The starting design was a nanobody set against a helical surface of cytochrome c from Hydrogenimonas.

Target sequence: MKKIVLTMLIMTGLLCAESYTKADRIKDMHKMAGGMKLIQNGFLYRCPEHSCLIDGAERILGVVKTLETQEMKDFLPEDQKYAYKFGQKSARMIELYAKDLIDSAKSNNMDDALEDYNQILRQCASCHLRLRK

Starting nanobody: QVQLQESGGGSVQAGGSLKLSCAASGRDISTFIIGWFRQAPGQDREFVATISHRDSTSYADSVKGRFTISRDNAKNTGYLQMNSLKPEDTAVYYCAALDPPDGDGFDMEWYWGQGTQVTVSS

The predicted pose of the binder on its target:
């Protein structure tokens, strides 16, 4: 009985949702920045089949879903609930634009791809320049 | 400037389907992002789905696989197809449209409809 209870508590503990820490946010922001750098390189250098744009946007998509649900209390004003909702909205907008960027790059529509990148950057700026504490 | 009118709400039994419409007037919204949000009594308004002007989509986890957002720019209209409805989907559903910022840095602004009631009974 004690082994079974301990095993269940350990398994329950491993299955419990962990809080999103400052270290988690920094790691995710490094992944976002890496994606943005690849996209920038895709406009500055010739990557086969626009692969730098596509890979950069896919890296962003791999992280952005997590940001859509996080409050990032170490980064955003803790006393303003609407700042968290705005940050989550910005993450959803980035998801949409990153998907559009992949489609534009695959279709070789580079004017649209550039506009998609501009919109992603604008969403980044909305938090980093206007909302961060 | 932009007016949004939702329609297609109503009552349905669990497992049923409804299709919501969001007709825009005042401006052509073909370049806007269209979104659906919902609010149950006593709850905060929650995100349901969005669609870009080029038909990229994002869904809340609670509706993914059951709901489909779409748009018909020729009709200046967005849609939300809701299948496999559950009592937990009972809410007022709001359409929203967002004019993305241009290179001049204009403020982003959502336009909102008045809402349409969806009621799903057991």
């Amino acid at each position: 009985m004690k082994k079974i209870v301990l095993t269940m508590l350990i398994m329950t503990g491993l299955l419990c949702a962990e809080s999103y820490t400052k270290a988690d946010r920094i790691k995710d922001m490094h992944k976002m920045a890496g994606g943005m750098k690849l996209i920038q390189n895709g406009f500055l250098y010739r990557c086969p089949e626009h692969s730098c744009l596509i890979d950069g946007a896919e890296r962003i998509l791999g992280v952005v879903k997590t940001l859509e649900t996080q409050e990032m209390k170490d980064f955003l004003p803790e006393d303003q609930k609407y700042a968290y909702k705005f940050g989550q909205k910005s993450a959803r907008m980035i998801e949409l634009y990153a998907k559009d960027l992949i489609d534009s790059a695959k279709s070789n529509n580079m004017d649209d791809a550039l506009e998609d990148y501009n919109q992603i950057l604008r969403q980044c700026a909305s938090c980093h320049l206007r909302l961060r504490k | 400037q932009v007016q949004l009118q939702e329609s297609g709400g109503g009552s349905v039994q669990a497992g049923g389907s409804l299709k919501l419409s969001c007709a825009a007037s005042g401006r052509d919204i073909s370049t806007f992002i269209i979104g659906w949000f919902r609010q149950a009594p006593g709850q905060d308004r929650e995100f349901v789905a969005t669609i870009s002007h080029r038909d990229s989509t994002s869904y809340a986890d609670s509706v993914k696989g059951r709901f489909t957002i779409s748009r018909d720019n020729a009709k200046n209209t967005g849609y939300l197809q809701m299948n496999s409805l559950k009592p937990e989907d009972t809410a007022v559903y709001y359409c929203a449209a967002l004019d993305p910022p241009d290179g001049d840095g204009f403020d982003m602004e959502w336009y909102w409809g008045q809402g349409t009631q969806v009621t799903v009974s057991s």

All structures and binding effects here were computed, not measured. Residues are numbered sequentially along each chain, without an antibody numbering scheme.

The binder's CDR2 loop supplied most of the polar contacts. Its Ser52 and Ser56 hydrogen-bonded to target Asp100, its Ser58 to target Glu95, and its Arg54 formed salt bridges with target Asp112 and Asp116. Binder Ile33 in CDR1, with Leu98 and Met108 in CDR3, gathered around target Met93, while framework Phe47 rested against target Arg92. Each variant was compared with the baseline, the best design up to that point.

## Variant 1: Gly105Asp

In silico, Gly105Asp looked like a downgrade. This CDR3 glycine had only grazed target Arg122, and the variant could not be placed with confidence. An acid near an arginine might seem promising, but proximity alone does not make a salt bridge.

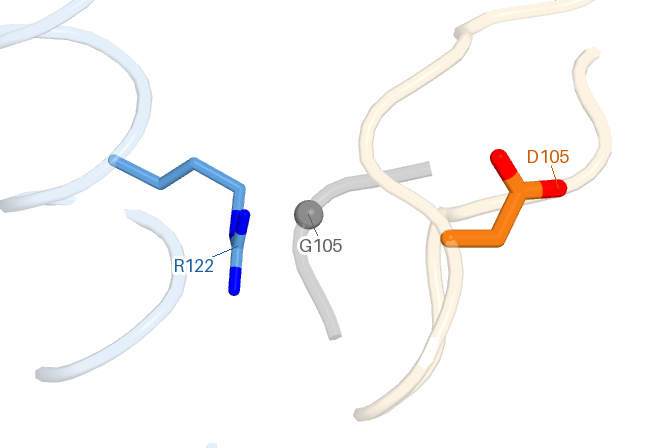
Gly105Asp overlaid on the earlier pose near target Arg122, with the old residue gray, the new one orange and target residues blue. Here and below, any dashes link polar atoms that lie close in one sampled model; the text follows the consensus of the predictions, so the two can differ.

## Variant 2: Arg54Asp

The Arg54Asp variant was predicted to bind worse. In CDR2, the arginine had paired with target Asp112 and Asp116 and hydrogen-bonded to target Ser104. No reliable pose emerged with aspartate, plausibly because it brought negative charge to an acidic patch.

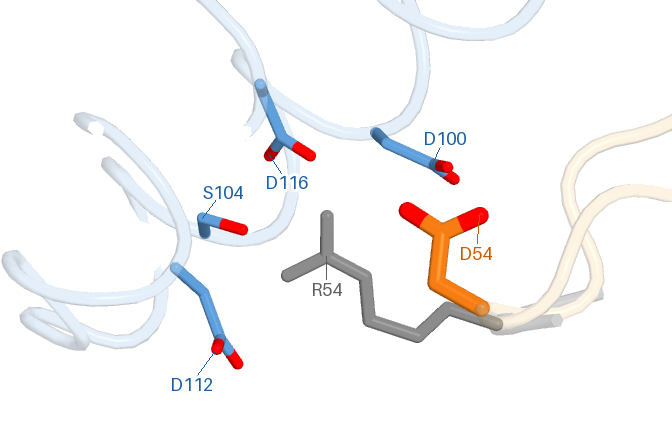
Arg54Asp overlaid on the earlier pose, with target Asp100, Ser104, Asp112 and Asp116.

## Variant 3: Pro100Ile

Per the model, Pro100Ile probably impaired recognition. The CDR3 proline had lightly touched target Tyr97 and Gln119, and the variant's placement was uncertain. Proline restricts the backbone, so its value may have lain in shaping the loop.

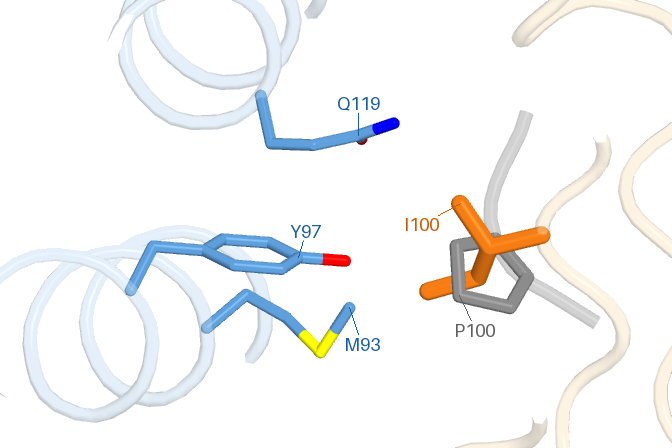
Pro100Ile overlaid on the earlier pose, with target Met93, Tyr97 and Gln119.

## Variant 4: Ser56Thr

With Ser56Thr, the computed interface was likely poorer than the baseline's. The CDR2 serine had lain against target Lys99 and hydrogen-bonded to target Asp100. Threonine kept a hydroxyl but gave no dependable pose, suggesting that its extra methyl was hard to accommodate.

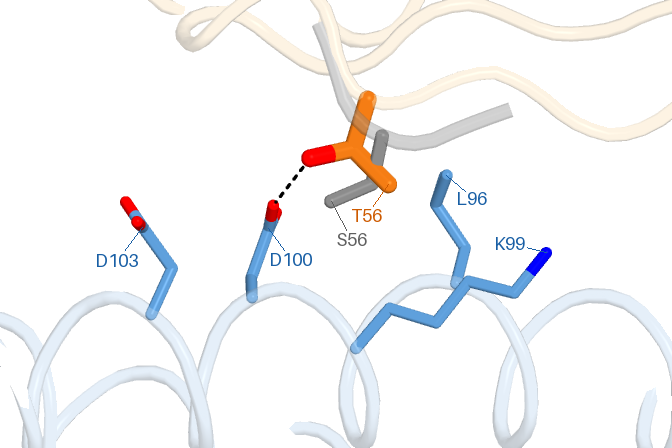
Ser56Thr with target Leu96, Lys99, Asp100 and Asp103.

## Variant 5: Asp104Thr

Asp104Thr weakened predicted binding. This CDR3 aspartate had only brushed target Arg122, and the variant had no convincing placement. So faint a contact did not explain the loss.

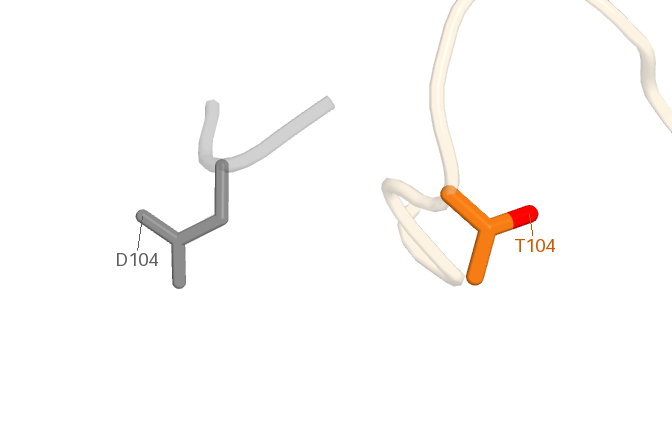
Asp104Thr overlaid on the earlier pose, with no target residue close enough to draw.

## Variant 6: Ser56Phe

Checked computationally, Ser56Phe looked like a step down. Phenylalanine lacks the hydroxyl that had bonded to target Asp100, and the model could not settle on a pose. Together with the threonine result, this suggested a site suited to a small polar residue.

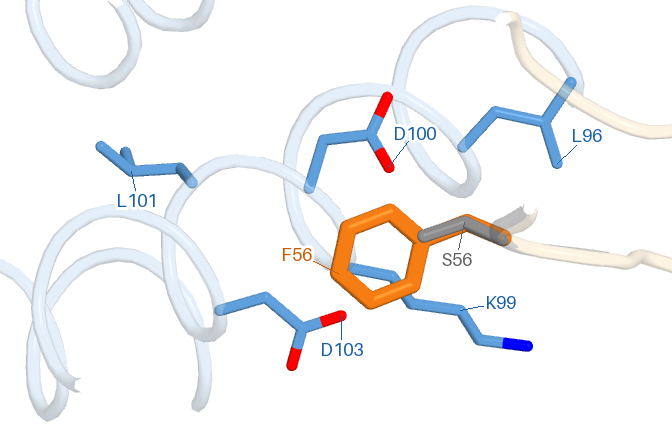
Ser56Phe overlaid on the earlier pose, near target Leu96, Lys99 and Asp100.

## Variant 7: Met108Glu

The Met108Glu variant probably bound better, according to the prediction, and became the baseline. The CDR3 methionine had leaned on target Met93, whereas glutamate found no consistent partner. Elsewhere, binder Phe106 gained packing against target Phe86, so the benefit may have come indirectly, through a shift of the loop.

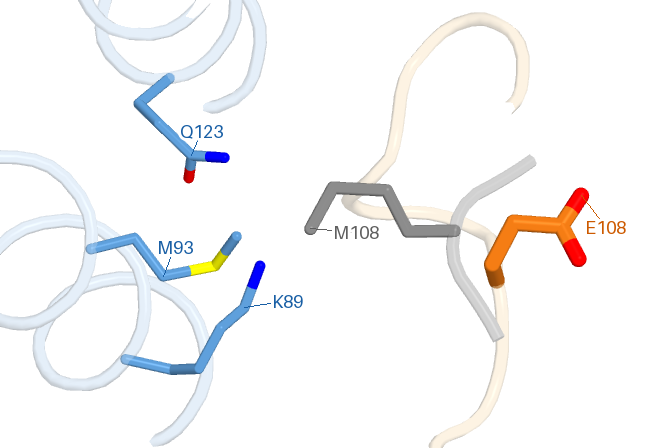
Met108Glu with target Lys89, Met93 and Gln123.

## Variant 8: Gly103Arg

In the model, Gly103Arg probably left recognition unchanged, and it was not kept. Both residues merely skimmed target Arg122. Elsewhere in CDR3, Pro101 and Asp102 gained backbone hydrogen bonds to target Gln119 and Arg122, respectively, and binder Phe106 moved from target Phe86 to Ala125. Binder Asp104 lost a salt bridge to target Arg130, so gains and losses may have cancelled.

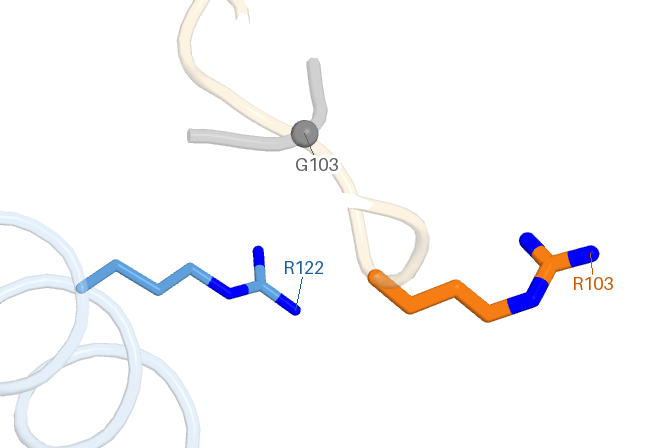
Gly103Arg near target Arg122, with the old binder overlaid on the new pose.

## Variant 9: Ser52Asn

The predicted interface for Ser52Asn was far worse than the baseline's. Serine had hydrogen-bonded to target Asp100, and no trustworthy pose was found with asparagine. Although also polar, the larger amide probably could not reproduce that close fit.

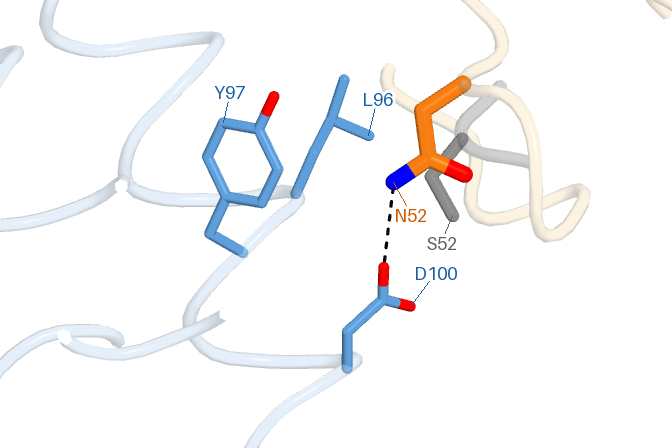
Ser52Asn with target Leu96, Tyr97 and Asp100.

## Variant 10: Gly105Asn

Gly105Asn improved predicted binding and joined Met108Glu in the baseline. Glycine had by now been grazing target Lys89, whereas asparagine made a backbone hydrogen bond with target Arg122. Binder Ile33 gained packing on target Tyr97, and binder Pro101 a backbone hydrogen bond to target Gln119. Binder Phe106 traded target Phe86 for Ala125, and binder Asp104 lost its bridge to target Arg130.

The neutral amide may have favored a better-seated loop. Aspartate had fared worse here, but on a different baseline, so charge was not isolated as the cause.

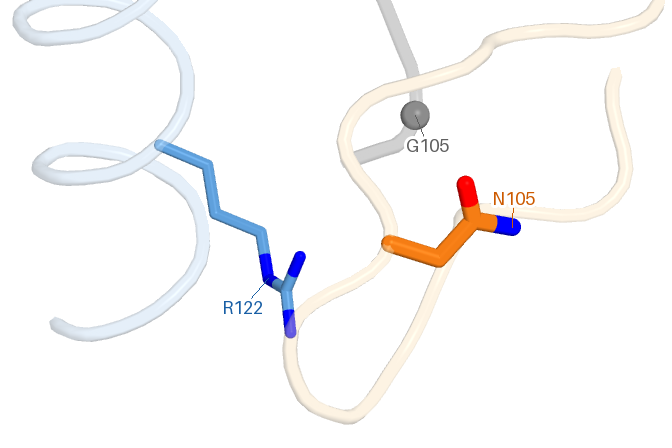
Gly105Asn near target Arg122, with the old binder overlaid on the new pose.

## Variant 11: Leu98Phe

In silico, Leu98Phe looked like a large downgrade. In this baseline the CDR3 leucine made only marginal contact with target Met93, and the variant could not be positioned reliably. The rigid ring may have crowded the interface or disturbed the base of the loop.

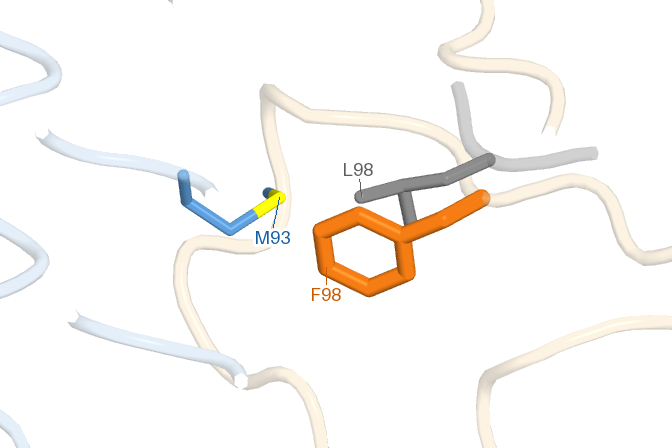
Leu98Phe beside target Met93.

## Variant 12: Ser58Val

The Ser58Val variant was predicted to bind far better and was carried forward. The CDR2 serine's hydrogen bond to target Glu95 gave way to valine packing against target Glu95 and Leu96. Binder Ser52 also gained contact with that leucine, and binder Asp61 formed a salt bridge with target Lys65, while binder Asp107 lost one with target Arg130. A surface hydrogen bond competes with water, so covering nonpolar atoms was plausibly worth more here.

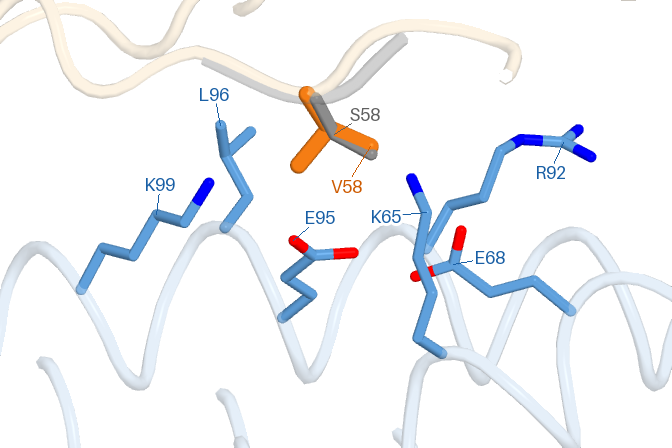
Ser58Val among target residues including Lys65, Arg92, Glu95 and Leu96.

## Variant 13: Gly103Arg

Per the model, Gly103Arg on this baseline probably impaired recognition. Glycine now made a backbone hydrogen bond with target Arg122. Arginine reduced this to a glancing contact, and binder Asn105 lost its bond to the same residue. A previously neutral replacement had apparently become costly once there were bonds here to break.

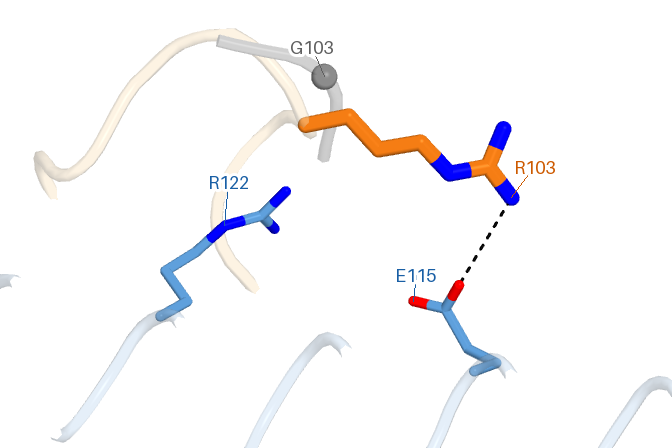
Gly103Arg with target Glu115 and Arg122.

## Variant 14: Arg54Asn

With Arg54Asn, the computed interface fell far below the baseline's. Arginine had formed salt bridges with target Asp100, Asp112 and Asp116 and a hydrogen bond with target Ser104. The variant's pose was unresolved. Since even a neutral residue did poorly, arginine's positive charge and reach probably mattered in themselves.

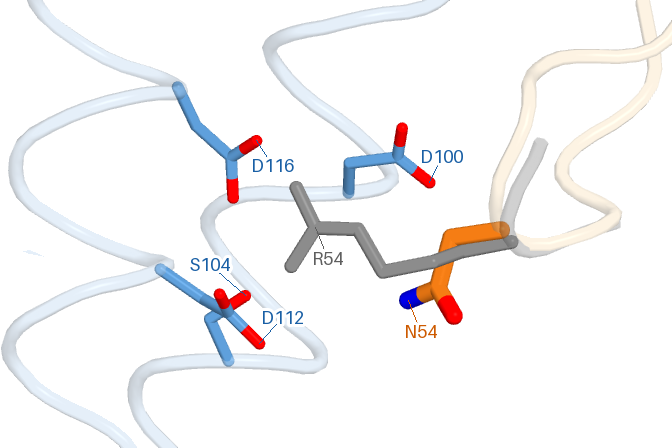
Arg54Asn overlaid on the earlier pose, with target Asp100, Ser104, Asp112 and Asp116.

## Variant 15: Asp104Tyr

Asp104Tyr made little difference to predicted binding and was not retained. Both residues only brushed target Arg122, although binder Asp107 regained its salt bridge with target Arg130. The contacts did not reveal why tyrosine was tolerated when threonine, in the starting design, was not.

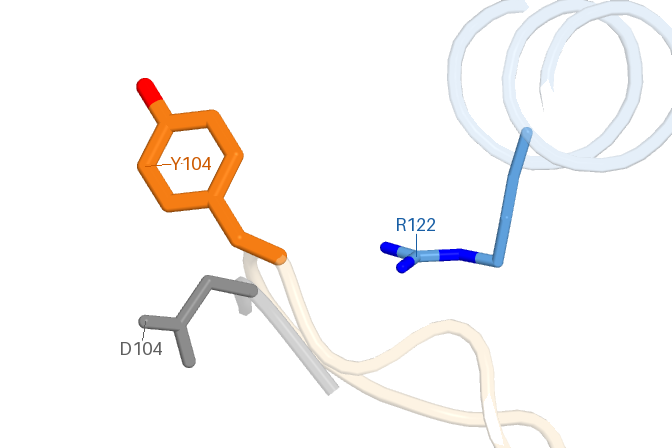
Asp104Tyr near target Arg122.

## Variant 16: Asp102Thr

Computationally, Asp102Thr looked like a wash, and the baseline stood. A faint contact between this CDR3 position and target Arg122 became a backbone hydrogen bond, but the added bond brought no evident advantage.

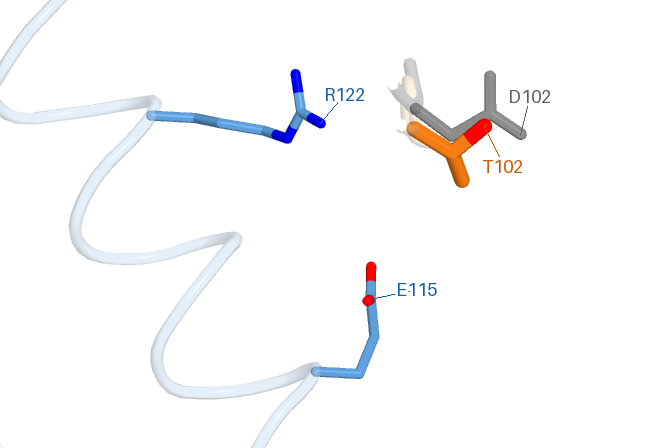
Asp102Thr with target Glu115 and Arg122.

## The final design and the target's preferences

The best design combined Ser58Val, Gly105Asn and Met108Glu. It was predicted to bind far better than the starting nanobody, with a confidently modelled interface.

Final nanobody: QVQLQESGGGSVQAGGSLKLSCAASGRDISTFIIGWFRQAPGQDREFVATISHRDSTVYADSVKGRFTISRDNAKNTGYLQMNSLKPEDTAVYYCAALDPPDGDNFDEEWYWGQGTQVTVSS

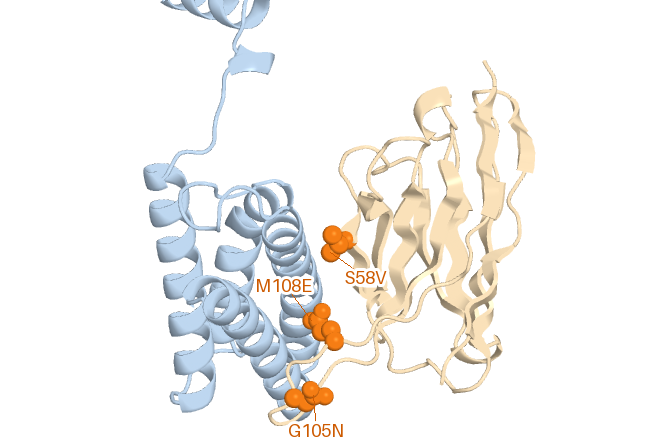
The final complex, with the target pale blue, the binder pale orange and side chains that differ from the start as orange spheres.

In CDR2, the predictions favored a long, positive Arg54 facing target Asp100, Asp112 and Asp116, with small hydroxyl side chains at binder positions 52 and 56 bonding to target Asp100. They also favored nonpolar cover on the same helix: compact binder Val58 against target Glu95 and Leu96, alongside binder Ile33, never varied, against target Met93, Leu96 and Tyr97.

In CDR3, they favored keeping Leu98 and Pro100, with Gly103 and Asn105 making backbone hydrogen bonds to target Arg122 and binder Phe106 lying against target Arg122 and Ala125. An acid suited binder position 108, where glutamate ultimately paired with target Lys89 and hydrogen-bonded to target Gln123.

The predictions argued against removing the positive charge at binder position 54, enlarging residues 52, 56 or 98, or putting arginine at 103 once its backbone was engaged. Aspartate at 105 and threonine at 104 were also disfavored, though each was tried only in the starting design.